A lone tryptophan, flanked along its helix by tyrosines, marked the binding site on the target, a PCRF domain-containing protein from Nitrospirales.

Target sequence: MDEQDLGVDKMSIDLKQHVQTLTEHMENFHQALETKAREIEISGGDQEIVGKLIMGTDAMKDSANIYLSWARHYVKLSDGGASEADEGEEDSADFQF

The starting design was a 63-residue minibinder with two helices: SSSSVLAEIASLVINFKKEVKSTFRKIRDKAVGGDDEEEEELAEEMEEEMEEHARRFLRWLFS

Folding the sequences together gives this model.
């Protein structure tokens, strides 16, 4: 009987799965570009391109963090608005350069 | 060789933009039901911002 309550638990799980997918896209993107930058550095390539990658990746991450911030907000709304997690520390950008 | 790396990077940027946009719309549609004009306007603004950042990144990278 506990699993038939209007599907609220199922919707919350689906939403968290989508937010996790979004986080994985951001992590995979960061990792892929970092790998390209390292390949350029190791092969003695153009440091100017490496610098462009770092800065451009940061700009893309800033845009993606806006998406993540709103996505986390929607999860919080679907959970009834409880804000038990420390929003400022965990909901900030997950990316470290 | 470096031209090939730049093409790979461009593909990564384009794919990332598409995946983020698609995943976010799924989240929003589930959370608000898709019938809220302010939420749709917000999503369009966020998508336009990511488009601009991707365009600037690629233009700058290839300059």
């Amino acid at each position: 009987m506990d699993e038939q309550d209007l599907g609220v638990d199922k919707m919350s799980i689906d939403l968290k799965q989508h937010v996790q997918t979004l986080t994985e896209h951001m992590e995979n993107f960061h990792q892929a570009l970092e790998t390209k930058a390292r390949e350029i550095e190791i092969s003695g390539g153009d440091q100017e391109i490496v610098g462009k990658l770092i800065m451009g990746t940061d700009a893309m991450k800033d845009s993606a963090n806006i998406y993540l911030s709103w996505a986390r907000h929607y999860v919080k709304l679907s959970d009834g608005g409880a804000s038990e997690a420390d929003e400022g520390e965990e909901d900030s950008a997950d990316f470290q350069f | 060789s470096s031209s090939s790396v730049l093409a790979e990077i461009a593909s990564l940027v384009i794919n990332f933009k598409k995946e983020v946009k698609s995943t976010f719309r799924k989240i929003r549609d589930k959370a608000v039901g898709g019938d809220d004009e302010e939420e749709e306007e917000l999503a369009e603004e966020m998508e336009e911002e990511m488009e601009e950042h991707a365009r600037r990144f690629l233009r700058w990278l290839f300059s």

The target's Trp70, Tyr67 and Tyr74 formed an aromatic surface that met both binder helices. Farther along, its Phe29, Leu33, Leu53 and Met60 offered a hydrophobic patch. All structures and binding effects described here came from computation rather than measurement.

## Candidate 1: L42A

The L42A variant was predicted to engage the target less strongly than the starting design, which remained the current lead. Binder Leu42, on the second helix, rested against the target's Trp70. Alanine kept that contact but probably covered less of the broad indole ring.

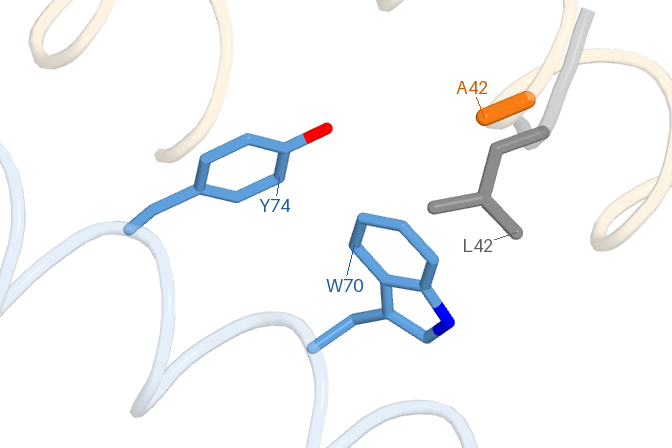
L42A beside target Trp70 and Tyr74, with the old side chain in gray, the new in orange and target residues in blue. Here and below, any dashes link polar atoms that lie close in one sampled model; the text counts only contacts that most of the models share.

## Candidate 2: I27V and E47I

The expected effect of I27V with E47I was weaker binding. On the first helix, binder Ile27 lay among the target's Leu15, His18, Val19, Ala71 and Tyr74, and the shorter valine no longer reached Val19. Binder Glu47 had made a backbone hydrogen bond to target Tyr67, which isoleucine only grazed. Either loss could have mattered.

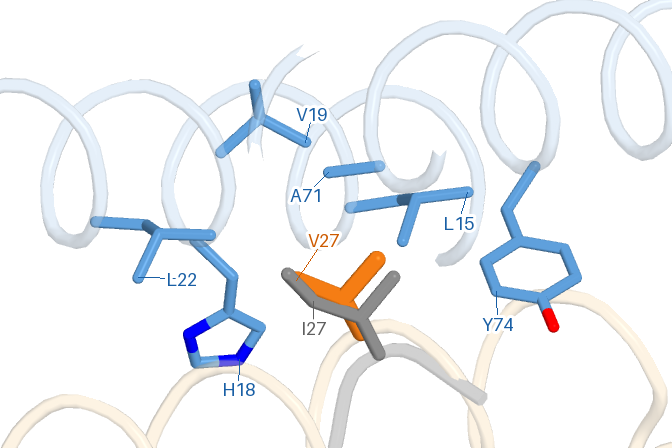
I27V among target Leu15, His18, Val19, Ala71 and Tyr74.

## Candidate 3: E39M and F57T

Applied to the current lead, E39M and F57T strongly disfavored predicted binding. On the second helix, binder Glu39 had hydrogen-bonded to target Tyr74, while Phe57 nestled against the target's Leu33, Leu53, Gly56 and Met60. The variant could not be placed reliably, so its contacts were unknown. Losing a hydrogen-bond acceptor, a large hydrophobic ring or both may have been responsible.

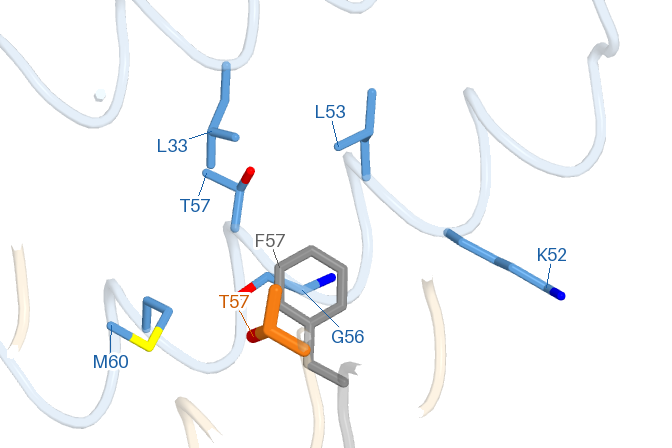
F57T near target Leu33, Leu53, Gly56 and Met60.

## Candidate 4: F24L and V32Y

Carrying F24L and V32Y on its first helix, the binder was expected to attach less firmly. Its Phe24 had spanned the target's Tyr67, Trp70 and Tyr74, whereas leucine met only Trp70. Binder Tyr32 touched target Tyr74, as valine had. Reduced aromatic packing was a plausible cause, though neither mutation was tried alone.

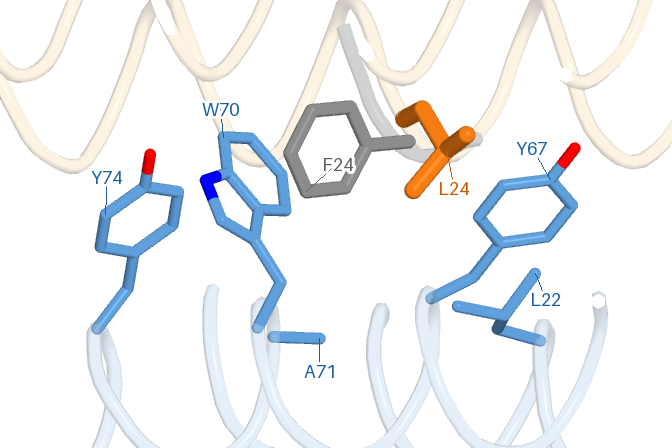
F24L facing target Tyr67, Trp70 and Tyr74.

## Candidate 5: R28K

Within the binder, R28K left the computed affinity about the same, and it was not adopted. Arginine and lysine both leaned on target Tyr74 from the first helix, suggesting that either long, positively charged side chain could serve beside this ring.

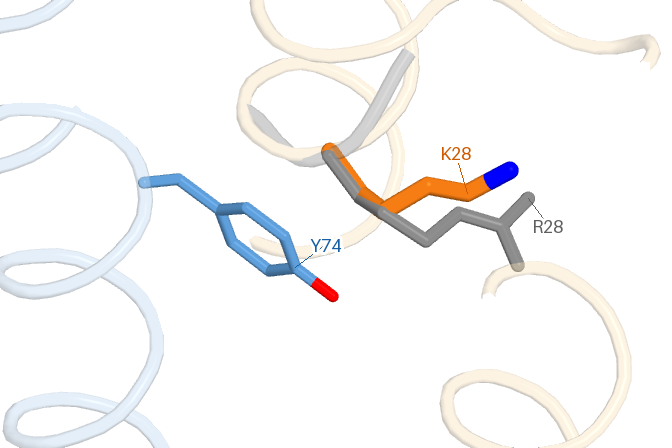
R28K next to target Tyr74.

## Candidate 6: F16M and L61E

In the presence of F16M and L61E, modelled binding appeared greatly diminished. Binder Phe16 had occupied a pocket lined by the target's His25, Met26, Phe29, Met60 and Ala64, and binder Leu61 had covered target Leu53. No dependable arrangement of the new complex emerged. Flexible methionine may have filled the pocket poorly, or glutamate may have brought charge onto a nonpolar surface.

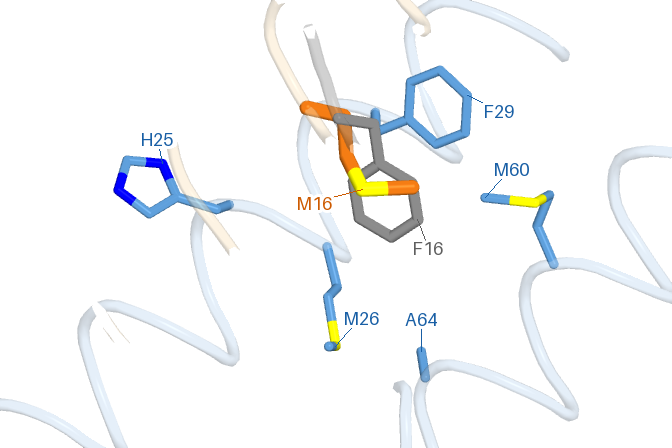
F16M amid target His25, Met26, Phe29, Met60 and Ala64.

## Candidate 7: H53R

The H53R variant was predicted to engage the target more strongly, and it became the current lead. Binder His53, on the second helix, had hydrogen-bonded to target Ser63. Arginine bonded to the backbone of target Ala59 and lay along Ala59 and Met60. Its length probably let it reach a backbone carbonyl while its aliphatic stem covered nonpolar surface.

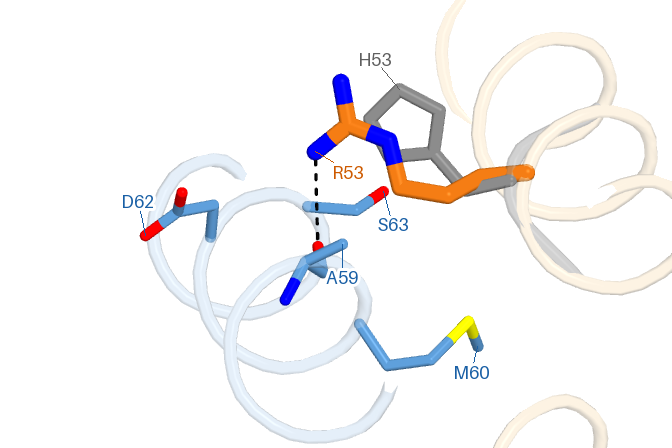
H53R with target Ala59, Met60, Asp62 and Ser63.

## Candidate 8: F24A and E39H

The expected effect of F24A with E39H was much weaker binding than the current lead's. Binder Ala24 kept contact with target Tyr67 and made a backbone hydrogen bond to it, but abandoned Trp70 and Tyr74. Binder His39 touched target Tyr74 without glutamate's hydrogen bond. Together, the mutations seemed to loosen the hold on the aromatic surface.

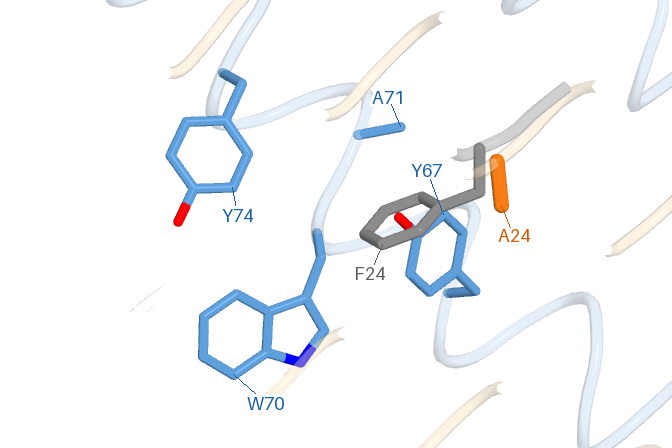
F24A opposite target Tyr67, Trp70, Ala71 and Tyr74.

## Candidate 9: E19I and K21F

Applied to the current lead's first helix, E19I and K21F disfavored computed binding. Isoleucine still touched target His25 but could not hydrogen-bond to it as Glu19 had, and binder Thr23 lost its bond to the same histidine. Binder Phe21 settled against target Tyr67, which lysine had only brushed, but the added packing apparently did not repay the polar losses.

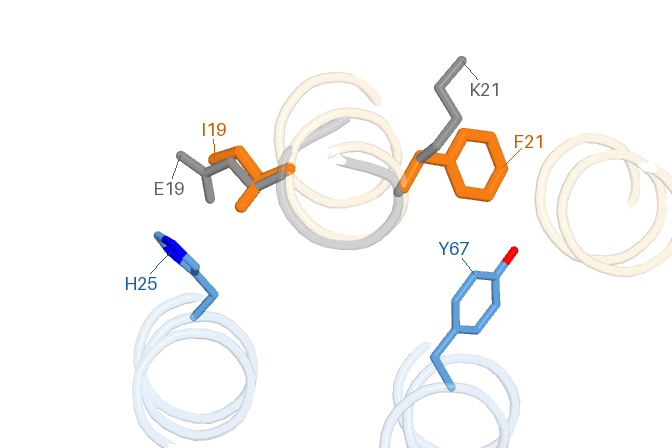
E19I and K21F with target His25 and Tyr67.

## Candidate 10: F62A and S63Q

Carrying F62A and S63Q, the binder was predicted to attach more firmly, and both joined H53R in the current lead. At the binder's C-terminus, neither Phe62 nor Ala62 made lasting contact with the target. Binder Ser63 had hydrogen-bonded to target Lys52, which glutamine scarcely reached. These contacts did not explain the gain.

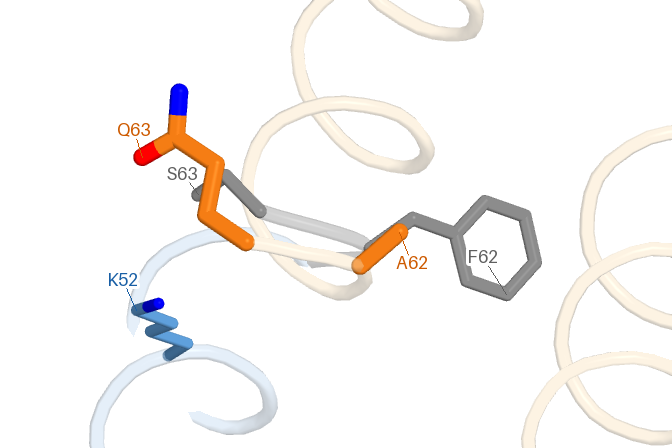
S63Q and F62A with target Lys52.

## Candidate 11: F16Y and K30E

Within the binder, F16Y and K30E sharply decreased the modelled affinity. Binder Tyr16 stayed in phenylalanine's pocket but lost target Ala64. Late in the first helix, binder Lys30 had rested on the target's Leu15 and His18. Glutamate hydrogen-bonded to His18 but set a negative charge close to target Asp14, where repulsion probably added a cost.

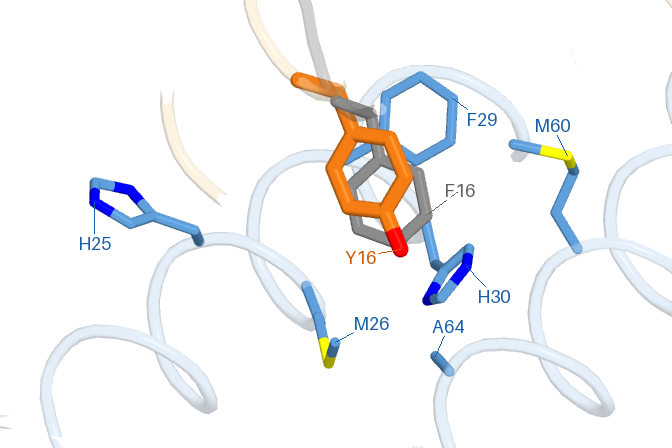
F16Y among target His25, Met26, Phe29, His30, Met60 and Ala64.

## Candidate 12: F16Y

With F16Y alone, predicted binding appeared diminished. Tyrosine again lost target Ala64, and binder Leu12 slipped away from the target's Leu33 and Lys36. The hydroxyl presumably fitted poorly in a largely nonpolar pocket. The decline was smaller than in the preceding candidate, implying that K30E had done further harm there.

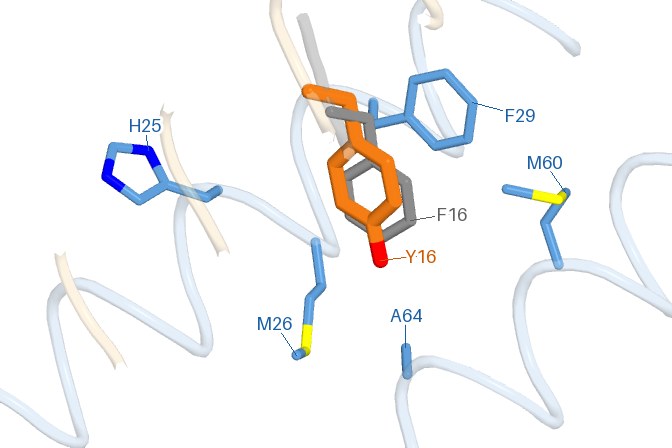
F16Y with target His25, Met26, Phe29, Met60 and Ala64.

## Candidate 13: K30H and E49R

The variant with K30H and E49R was computed to engage the target less strongly than the current lead. Binder His30 touched the target's Asp14 and Leu15 but gave up His18. On the second helix, binder Arg49 traded glutamate's hydrogen bond to target Ser63 for a salt bridge with target Glu90. Losing that bond, or lysine's positive charge near Asp14, may have outweighed the new bridge.

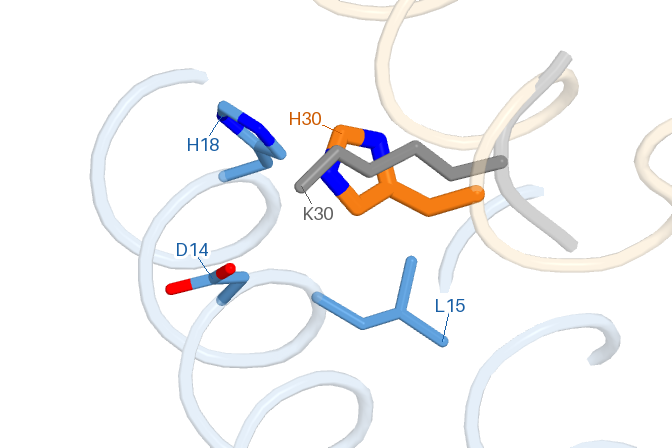
K30H beside target Asp14, Leu15 and His18.

## Candidate 14: V13A and E49H

The expected effect of V13A with E49H was far weaker binding. On the first helix, binder Val13 had pressed against target Phe29, whereas alanine met target Met60 instead. Binder His49 preserved the hydrogen bond to target Ser63 and also touched target Phe97. Lost packing on Phe29 was thus a reasonable suspect, although the two mutations were never separated.

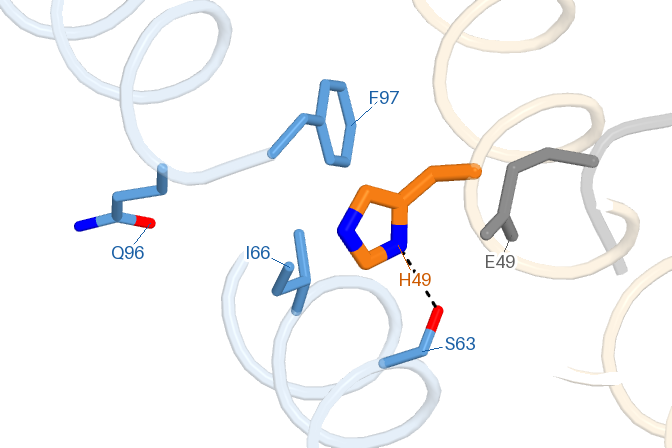
E49H near target Ser63, Ile66, Gln96 and Phe97.

## Candidate 15: I9V and E39D

Applied to the current lead, I9V and E39D favored predicted binding, and both were kept. Binder Val9 touched the target's Leu33 and Leu53, where isoleucine in the lead had met only Leu53. Binder Asp39 retained glutamate's hydrogen bond and packing with target Tyr74. Each side chain lost a carbon while keeping its chemistry, perhaps easing the fit, but some contacts elsewhere disappeared and neither mutation could be credited alone.

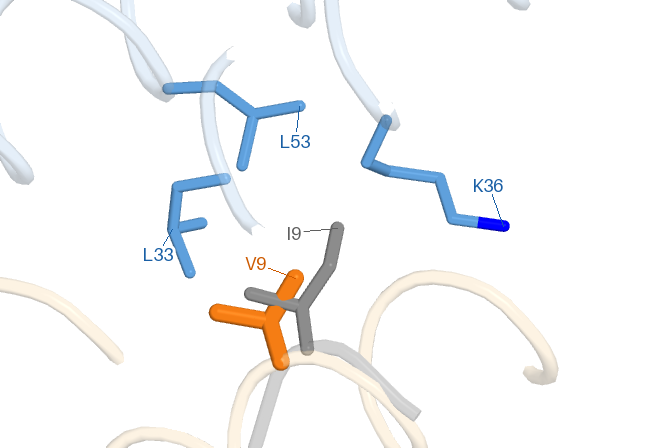
I9V with target Leu33, Lys36 and Leu53.

## Candidate 16: V13W and A31L

Carrying V13W and A31L, the binder was expected to attach far less firmly. Its Val13 had adjoined target Phe29, and its Ala31 had fitted against the target's Leu15 and Tyr74. The variant had no trustworthy placement. Extra bulk at either first-helix position may have kept the two surfaces from closing.

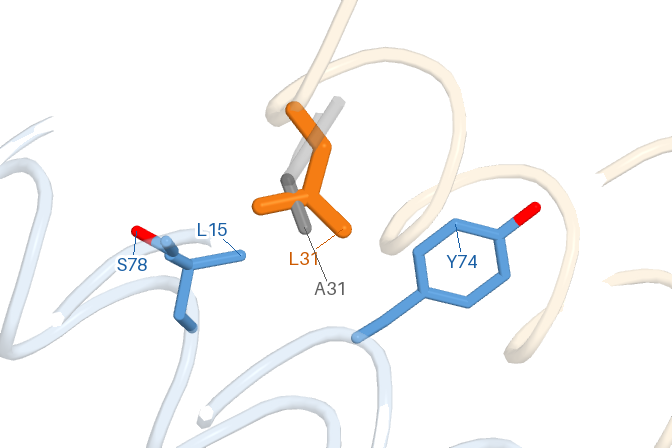
A31L near target Leu15, Tyr74 and Ser78.

## The resulting design

The best design was candidate 15, which combined I9V, E39D, H53R, F62A and S63Q. It was predicted to bind far better than the starting design, through a confidently modelled interface.

Final sequence: SSSSVLAEVASLVINFKKEVKSTFRKIRDKAVGGDDEEDEELAEEMEEEMEERARRFLRWLAQ

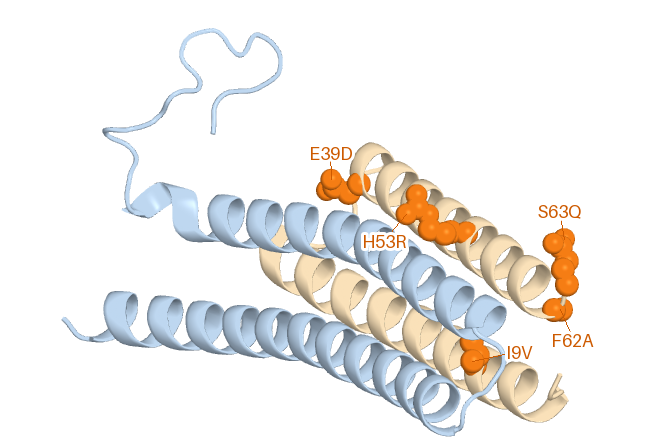
The whole final complex, with the target in pale blue, the binder in pale orange and side chains that differ from the start as orange spheres.

The predictions favored a hydrophobic binder face built around phenylalanines: Phe16 in the pocket by target Phe29 and Met60, Phe24 across target Tyr67, Trp70 and Tyr74, and Phe57 against target Leu53. Around these, the binder fared best with aliphatic side chains of matching size, namely Val9, Val13, Ile27, Ala31 and Leu42. Its favored polar residues were Arg53 reaching the backbone of target Ala59, Asp39 at target Tyr74, Glu19 at target His25, Glu49 at target Ser63 and Lys30 beside target Asp14. Binder position 28 accepted arginine or lysine.

The preferences for Phe16, Leu42 and Arg53 rested on single mutations, while those drawn from paired mutations were less certain. On that evidence, the predictions argued against shrinking the binder's aromatic anchors or Leu42, adding a hydroxyl at its position 16, enlarging its positions 13 and 31 together, stripping hydrogen-bond partners from target His25 or Tyr74, and placing negative charge beside target Asp14.